Mutating a minibinder against an OmpH family protein

The target is an OmpH family outer membrane protein from Myxococcota.

Target sequence: MNRYLALGCLGLGLMVSPLLSGMATSAVPAPKIGVIDIDSTLSTTPAGKRANDSFEKTRKAKQSELDKKQEELKKADADLDKQKAVLKPDVYAQKRQELEKKFVELQQVYVKLERDLAGERTKLIQDLLKQASPKVEALAKAEGVNIILDREAVVWADKAVDLTAKLNAEMK

Starting minibinder: PSFRLMLEIFFAMVKARREVRDALYEIIDKAGGNSNVTKEVRKAEKEFEKLFTAMLKALFALVRRDEEEEEEEEKKQ

Predicted starting complex, target first:
Amino acid sequence: MNRYLALGCLGLGLMVSPLLSGMATSAVPAPKIGVIDIDSTLSTTPAGKRANDSFEKTRKAKQSELDKKQEELKKADADLDKQKAVLKPDVYAQKRQELEKKFVELQQVYVKLERDLAGERTKLIQDLLKQASPKVEALAKAEGVNIILDREAVVWADKAVDLTAKLNAEMK
Amino acid sequence: PSFRLMLEIFFAMVKARREVRDALYEIIDKAGGNSNVTKEVRKAEKEFEKLFTAMLKALFALVRRDEEEEEEEEKKQ
């Protein structure tokens, strides 16, 4: 009835004796490099959520502004089409050219919007890192590490050097 | 390739870009902090940005060609 307990006791006795001998003669300092995943910090923390909410508001406002300009141009094109039968050909051509210039301007507004949104996302990450900096320094001291790397700069890291969860717990 | 068609293509591309962007950020929001999902969506957004930039660049080149052809026809008159 207790044959499984007898096997477990024998196994434990063998494992304990060799381990205790080896550990008594070897003292290696912990690794001095830590790793954090800032994308996790951005996606899972209250600080990250606030930054993402701010970016979402900016994104939606810029998209709404663009939508208004597109609607204005669409309406101007439709209105010009309705006037085609009653406008002199040269007047229609001039108004068409003016509308085409507004289309080129709208393309430039769109390109700028896309560039601005990309810049806002970069700024969001930079602002999060600035907020995290004193907490990262405190964490490095508490863990005895000299360098903390972002996960994306690292090809491979053991889970033992991953400090992401500890940093995220400090990010309010 | 009329002006109306170029305008409609531009509006369709901008609408598609907005809808894809909104969908990707909705996935991040619903992921509830899942780091792997967020990383894959971030990669996807970057690739869509490149693709849409290339598509807009091609459209702008077509619009510029039509303007040049119209100017040449006007000079011949």

All structures and effects described here are predictions from a model, with no experimental test behind them.

Trial 1 changes the binder's F to M at position 10 and F to Y at position 60. In the starting design, our initial reference, F10 on the first helix lies against target F103, L106, Q107 and Y110, and F60 on the second meets target Q107 and V111. The pair is expected to hurt badly. The model cannot place this variant reliably, so there are no new contacts to read. Losing one ring and adding a hydroxyl to the other may disturb a largely nonpolar patch.

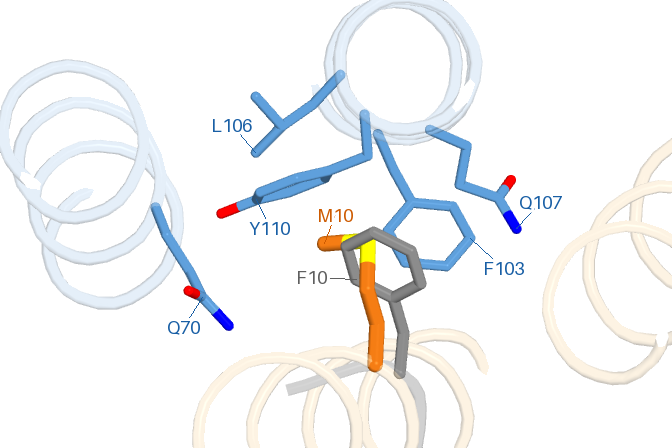
F to M at position 10 near target F103, L106, Q107 and Y110, with the old side chain gray, the new one orange and target residues blue. Here and below, any dashes link polar atoms that lie close in one sampled model; the text counts only contacts that most of the models share.

Trial 2 makes three mutations: L to F at position 7, R to L at 17 and E to D at 49. L7 sits against target L73, D77 and F103, R17 pairs with target E114, and E49 grazes target A118 and R121. The variant comes out far behind in the prediction, with no dependable binding geometry. Crowding at 7 and the loss of a positive charge at 17 are both plausible causes.

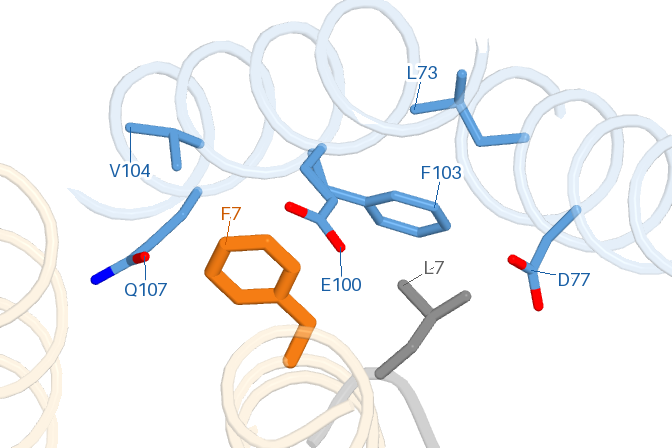
L to F at position 7, with target L73, D77 and F103.

Trial 3 takes F to Y at position 3, which touches target L99, E100 and F103, and F to H at position 11, which touches target Q70, L73 and K74. This is computed to be strongly unfavorable, and the binder's placement becomes uncertain. Both replacements are more polar, which may suit these partly greasy surfaces poorly.

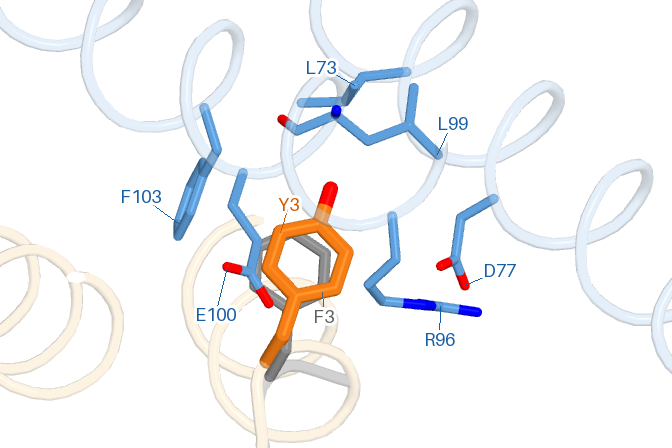
F to Y at position 3, near target L99, E100 and F103.

Trial 4 combines D to N at position 22, K to Y at 39 and R to Y at 42. The old residues form salt bridges with target R59, D37 and D39, respectively. The set is expected to hurt, and it yields no trustworthy arrangement. Removing all that charge pairing together could be the reason.

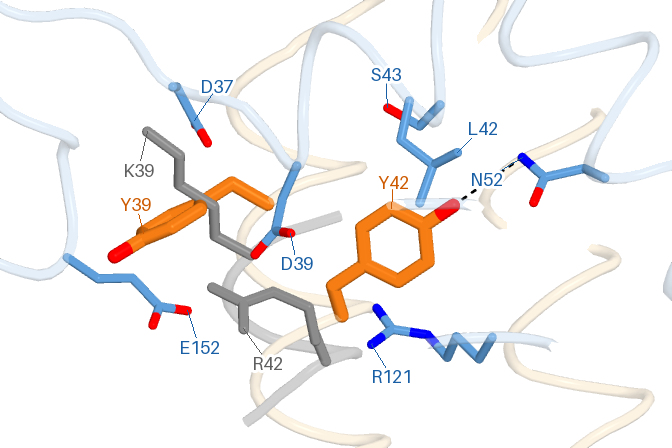
K to Y at position 39 and R to Y at 42, beside target D37 and D39.

In trial 5, the mutations are F to D at position 3 and L to V at 7, two sites that share contact with target F103. The prediction puts this variant well behind the reference and leaves its docking unresolved. Aspartate would probably be repelled by target E100, while the shorter valine may not reach target L73 and F103.

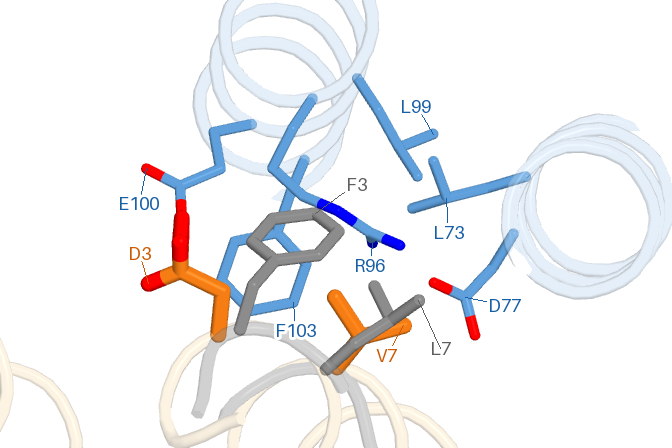
F to D at position 3 and L to V at 7, with target L73, E100 and F103.

Trial 6 changes R to L at position 4 and S to P at 35. R4 bridges to target D77 and D81, and S35, on the second helix, hydrogen bonds to target D37. The combination is computed to be very unfavorable, without a convincing complex to inspect. Leucine cannot pair with acids and proline has no hydroxyl, so either loss could matter.

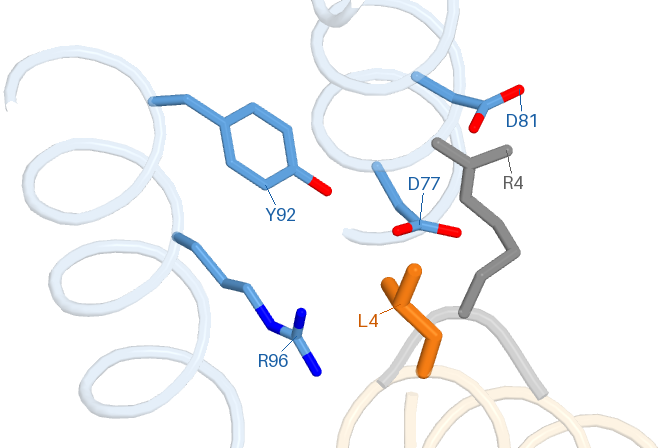
R to L at position 4, near target D77 and D81.

Trial 7 tries F to W at position 11, against target Q70, L73 and K74, with T to L at 38, which only brushes target S43. A large setback is predicted, and the model settles on no clear orientation. Tryptophan may be too bulky here, though its effect cannot be separated from the leucine's.

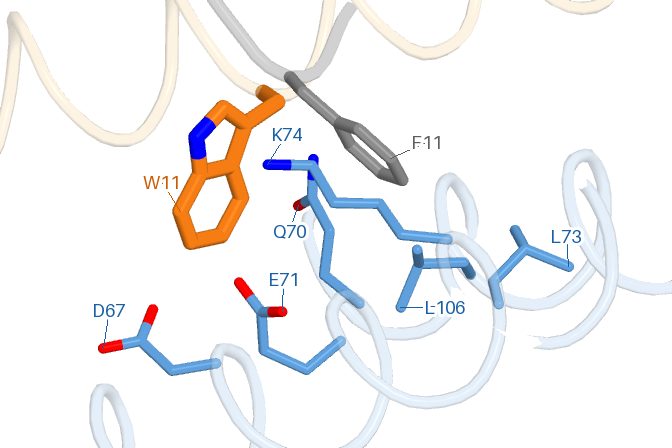
F to W at position 11, with target Q70, L73 and K74.

Trial 8 takes L to M at position 7, among target L73, D77 and F103, and K to G at 39, where the lysine pairs with target D37 and leans on target D39. The variant comes out ahead in the prediction and becomes the reference. M7 keeps the same partners, while G39 has no persistent contact. Binder Y25 trades target F55 for E56 and a hydrogen bond to D53, and binder D22 now sits near the like-charged E56. Flexible methionine may fit better, or removing the lysine may let the helices settle. Either way, the salt bridge from 39 appears dispensable.

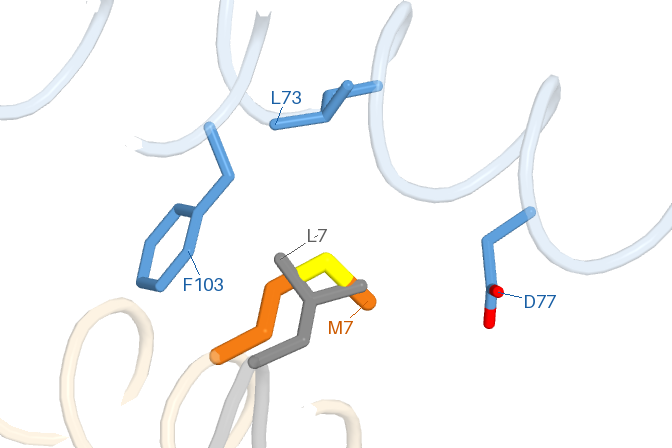
L to M at position 7, among target L73, D77 and F103.

Trial 9 brings R to E at position 18, I to Q at 28 and D to S at 29. R18 touches target Q63 and pairs with target D67, I28 has no regular partner, and D29 pairs with target K49. Together they are expected to help, and all are carried forward. E18 retains Q63 and bridges to target R59, although it also approaches the acidic target E114. Q28 lightly meets target S43 and N52, S29 loses its contact, and binder D22 gains a bridge to target K60. Better charge matching around R59 and K60 is a reasonable explanation.

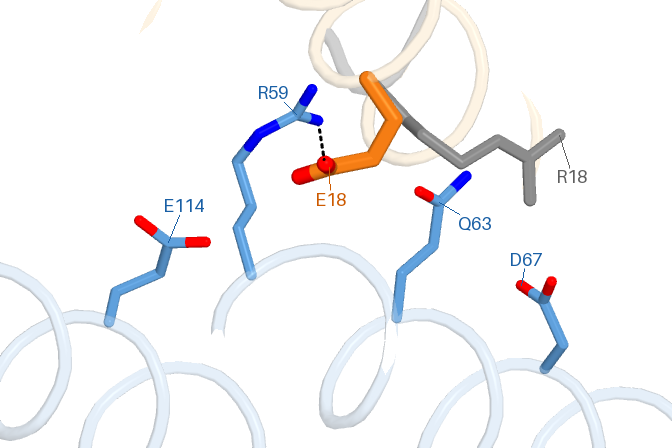
R to E at position 18, with target R59, Q63, D67 and E114.

Trial 10 changes M to Y at position 7, T to Y at 38 and F to L at 60. M7 contacts target L73, D77 and F103, T38 skims target S43, and F60 covers target Q107 and V111. The result is computed to be unfavorable. Y7 keeps only F103, L60 just reaches Q107, and binder F11 loses target K74. Y38 gains packing against target D39 and S43, and binder F3 gains target V104, apparently too little to compensate.

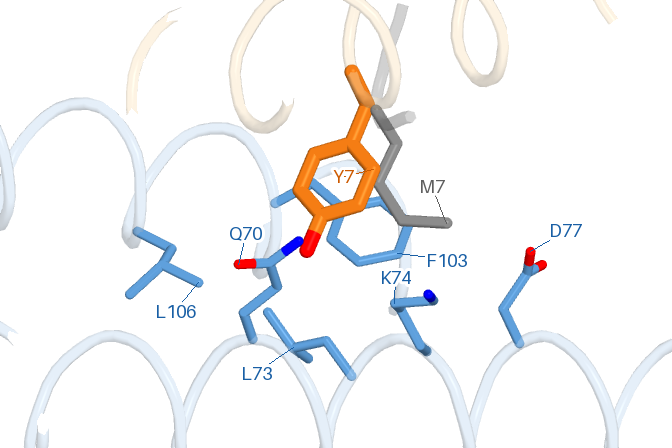
M to Y at position 7, near target L73, D77 and F103.

Trial 11 pairs V to N at position 14 with E to K at 70. V14 rests on target Y110, and binder E70 lies near another acid, target E100. This design falls far behind in the prediction. Yet N14 hydrogen bonds to target Q70, and K70 forms a salt bridge with E100. The likely cost is in packing, since position 14 leaves Y110 and binder F10 loses target Q107.

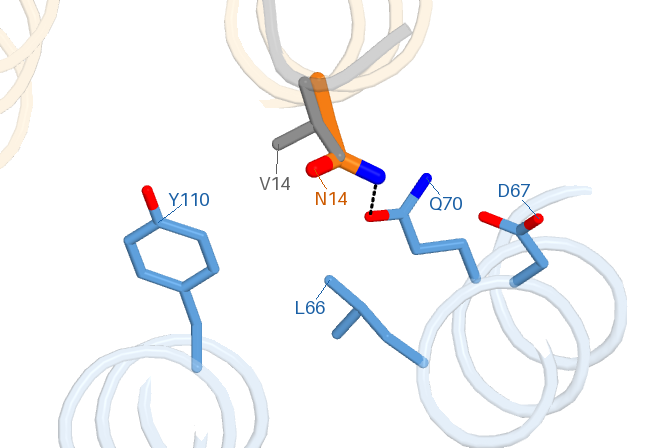
V to N at position 14, with target Q70 and Y110.

Trial 12 makes F to A at position 10, R to F at 17 and F to L at 60. In the reference, F10 meets target F103, Q107 and Y110, R17 bonds to target Y110 and E114, and F60 meets target Q107 and V111. These mutations are expected to hurt severely. The binder shifts: A10 retains only F103, F17 finds no lasting partner, and L60 touches target V104 and Q107. Binder M7 also loses target L73, and binder E18 loses its bridge to target R59. Too much of the central anchoring seems to be gone.

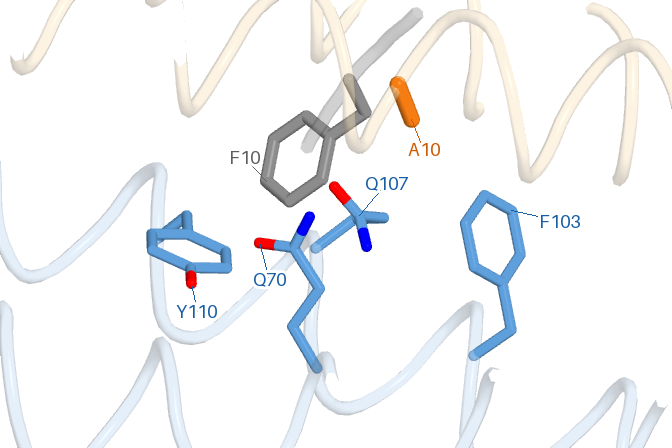
F to A at position 10, with target F103, Q107 and Y110.

Trial 13 takes R to K at position 4, which bridges to target D77 and D81, and D to K at 66, which has no consistent target contact. The pair is computed to be favorable and joins the reference. K4 preserves both salt bridges, K66 stays clear of the target, and binder Q28 now rests against target S43 and hydrogen bonds to it. The contacts at the mutated sites do not explain the gain.

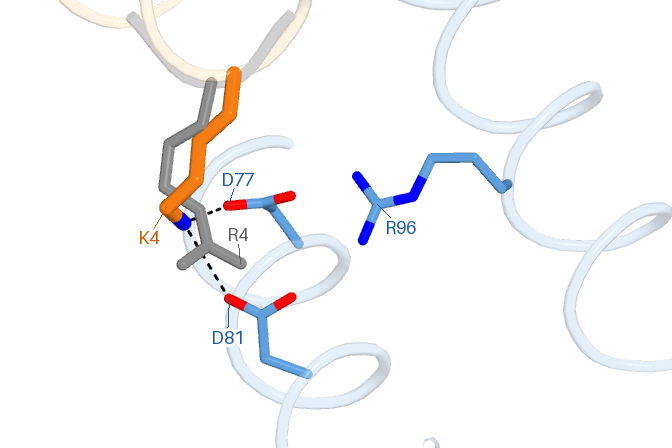
R to K at position 4, beside target D77 and D81.

Trial 14 changes P to S at position 1, F to Y at 11 and A to P at 31. Only F11 has regular target contacts, with Q70, L73 and K74. The prediction leaves the variant a long way behind. Y11 loses L73, S1 grazes target R96, and P31 stays out of contact. Binder R17 and Q28 lose their hydrogen bonds to target Y110 and S43, and binder R42 nears the like-charged target R121. The added hydroxyl may fit poorly, or proline may distort the first helix.

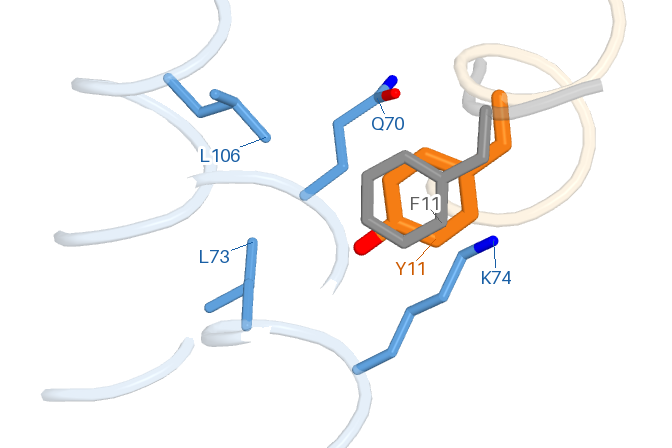
F to Y at position 11, near target Q70, L73 and K74.

Trial 15 combines F to L at position 3, now touching just target E100, with R to Y at 21, which lies along target R59 and pairs with target E114. It is expected to hurt a great deal. L3 keeps E100 and Y21 keeps R59, but the E114 bridge disappears. Binder E18 loses its own bridge to R59 and approaches the acidic target D67, while binder F10 loses target Q107. R21 may be what holds this charged cluster together.

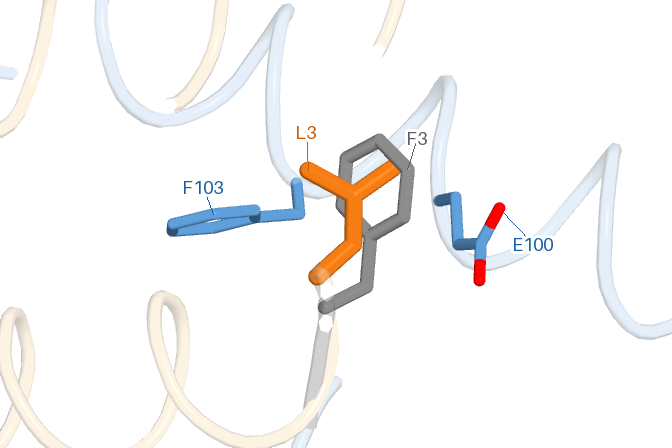
F to L at position 3, with target E100 and F103.

Trial 16 changes M to F at position 6, marginally in contact with target F103, and A to P at 31, which has no stable target partner. The outcome is computed to be highly unfavorable. F6 still only brushes F103 and P31 gains nothing, while the hydrogen bonds from binder R17 and Q28 vanish. Those same losses appear in trial 14, which casts suspicion on the shared proline, a residue that cannot donate a helical backbone hydrogen bond.

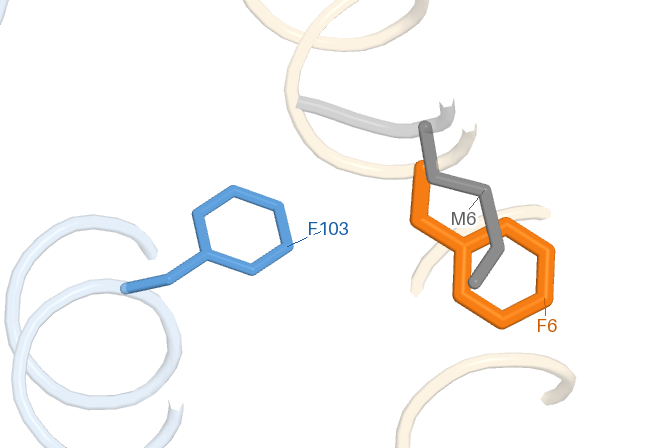
M to F at position 6, beside target F103.

The best design is the one from trial 13, which comes out far ahead of the start in the prediction, with a confidently modelled interface. It carries K4, M7, E18, Q28, S29, G39 and K66.

Final sequence: PSFKLMMEIFFAMVKAREEVRDALYEIQSKAGGNSNVTGEVRKAEKEFEKLFTAMLKALFALVRRKEEEEEEEEKKQ

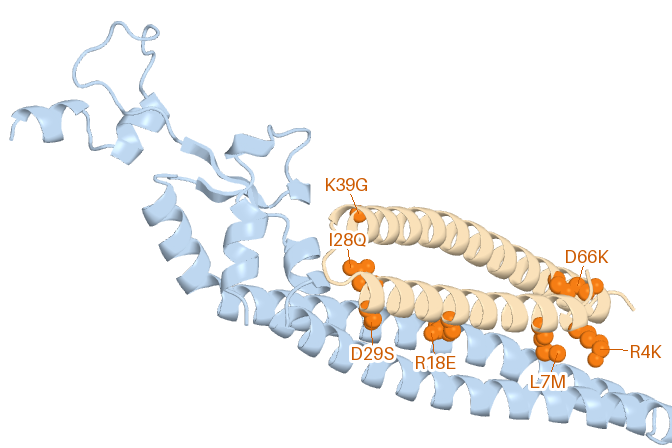
The final complex, with the target pale blue, the binder pale orange and side chains that differ from the start as orange spheres.

Since mutations always come in groups, preferences at single positions remain inferences. The predictions favor a nonpolar binder face against target L73, F103, L106, Y110 and V111, with phenylalanine at 10, 11 and 60, valine at 14 and methionine at 7. Phenylalanine is also favored at 3, beside target E100. Around that face they favor matched charges: a basic residue at 4 for target D77 and D81, arginines at 17 and 21 for target E114, and acids at 18 and 22 for target R59 and K60. Farther along, binder Y25 and Q28 hydrogen bond to target D53 and S43, R42 pairs with target D37 and D39, E45 with target R121, and K46 with target E152.

The predictions argue against resizing the core phenylalanines or making them more polar, putting a ring or a short side chain at 7, removing the charge at 4, 17 or 21, and placing proline in the helices. They also give no support to trading central packing for an extra hydrogen bond or salt bridge.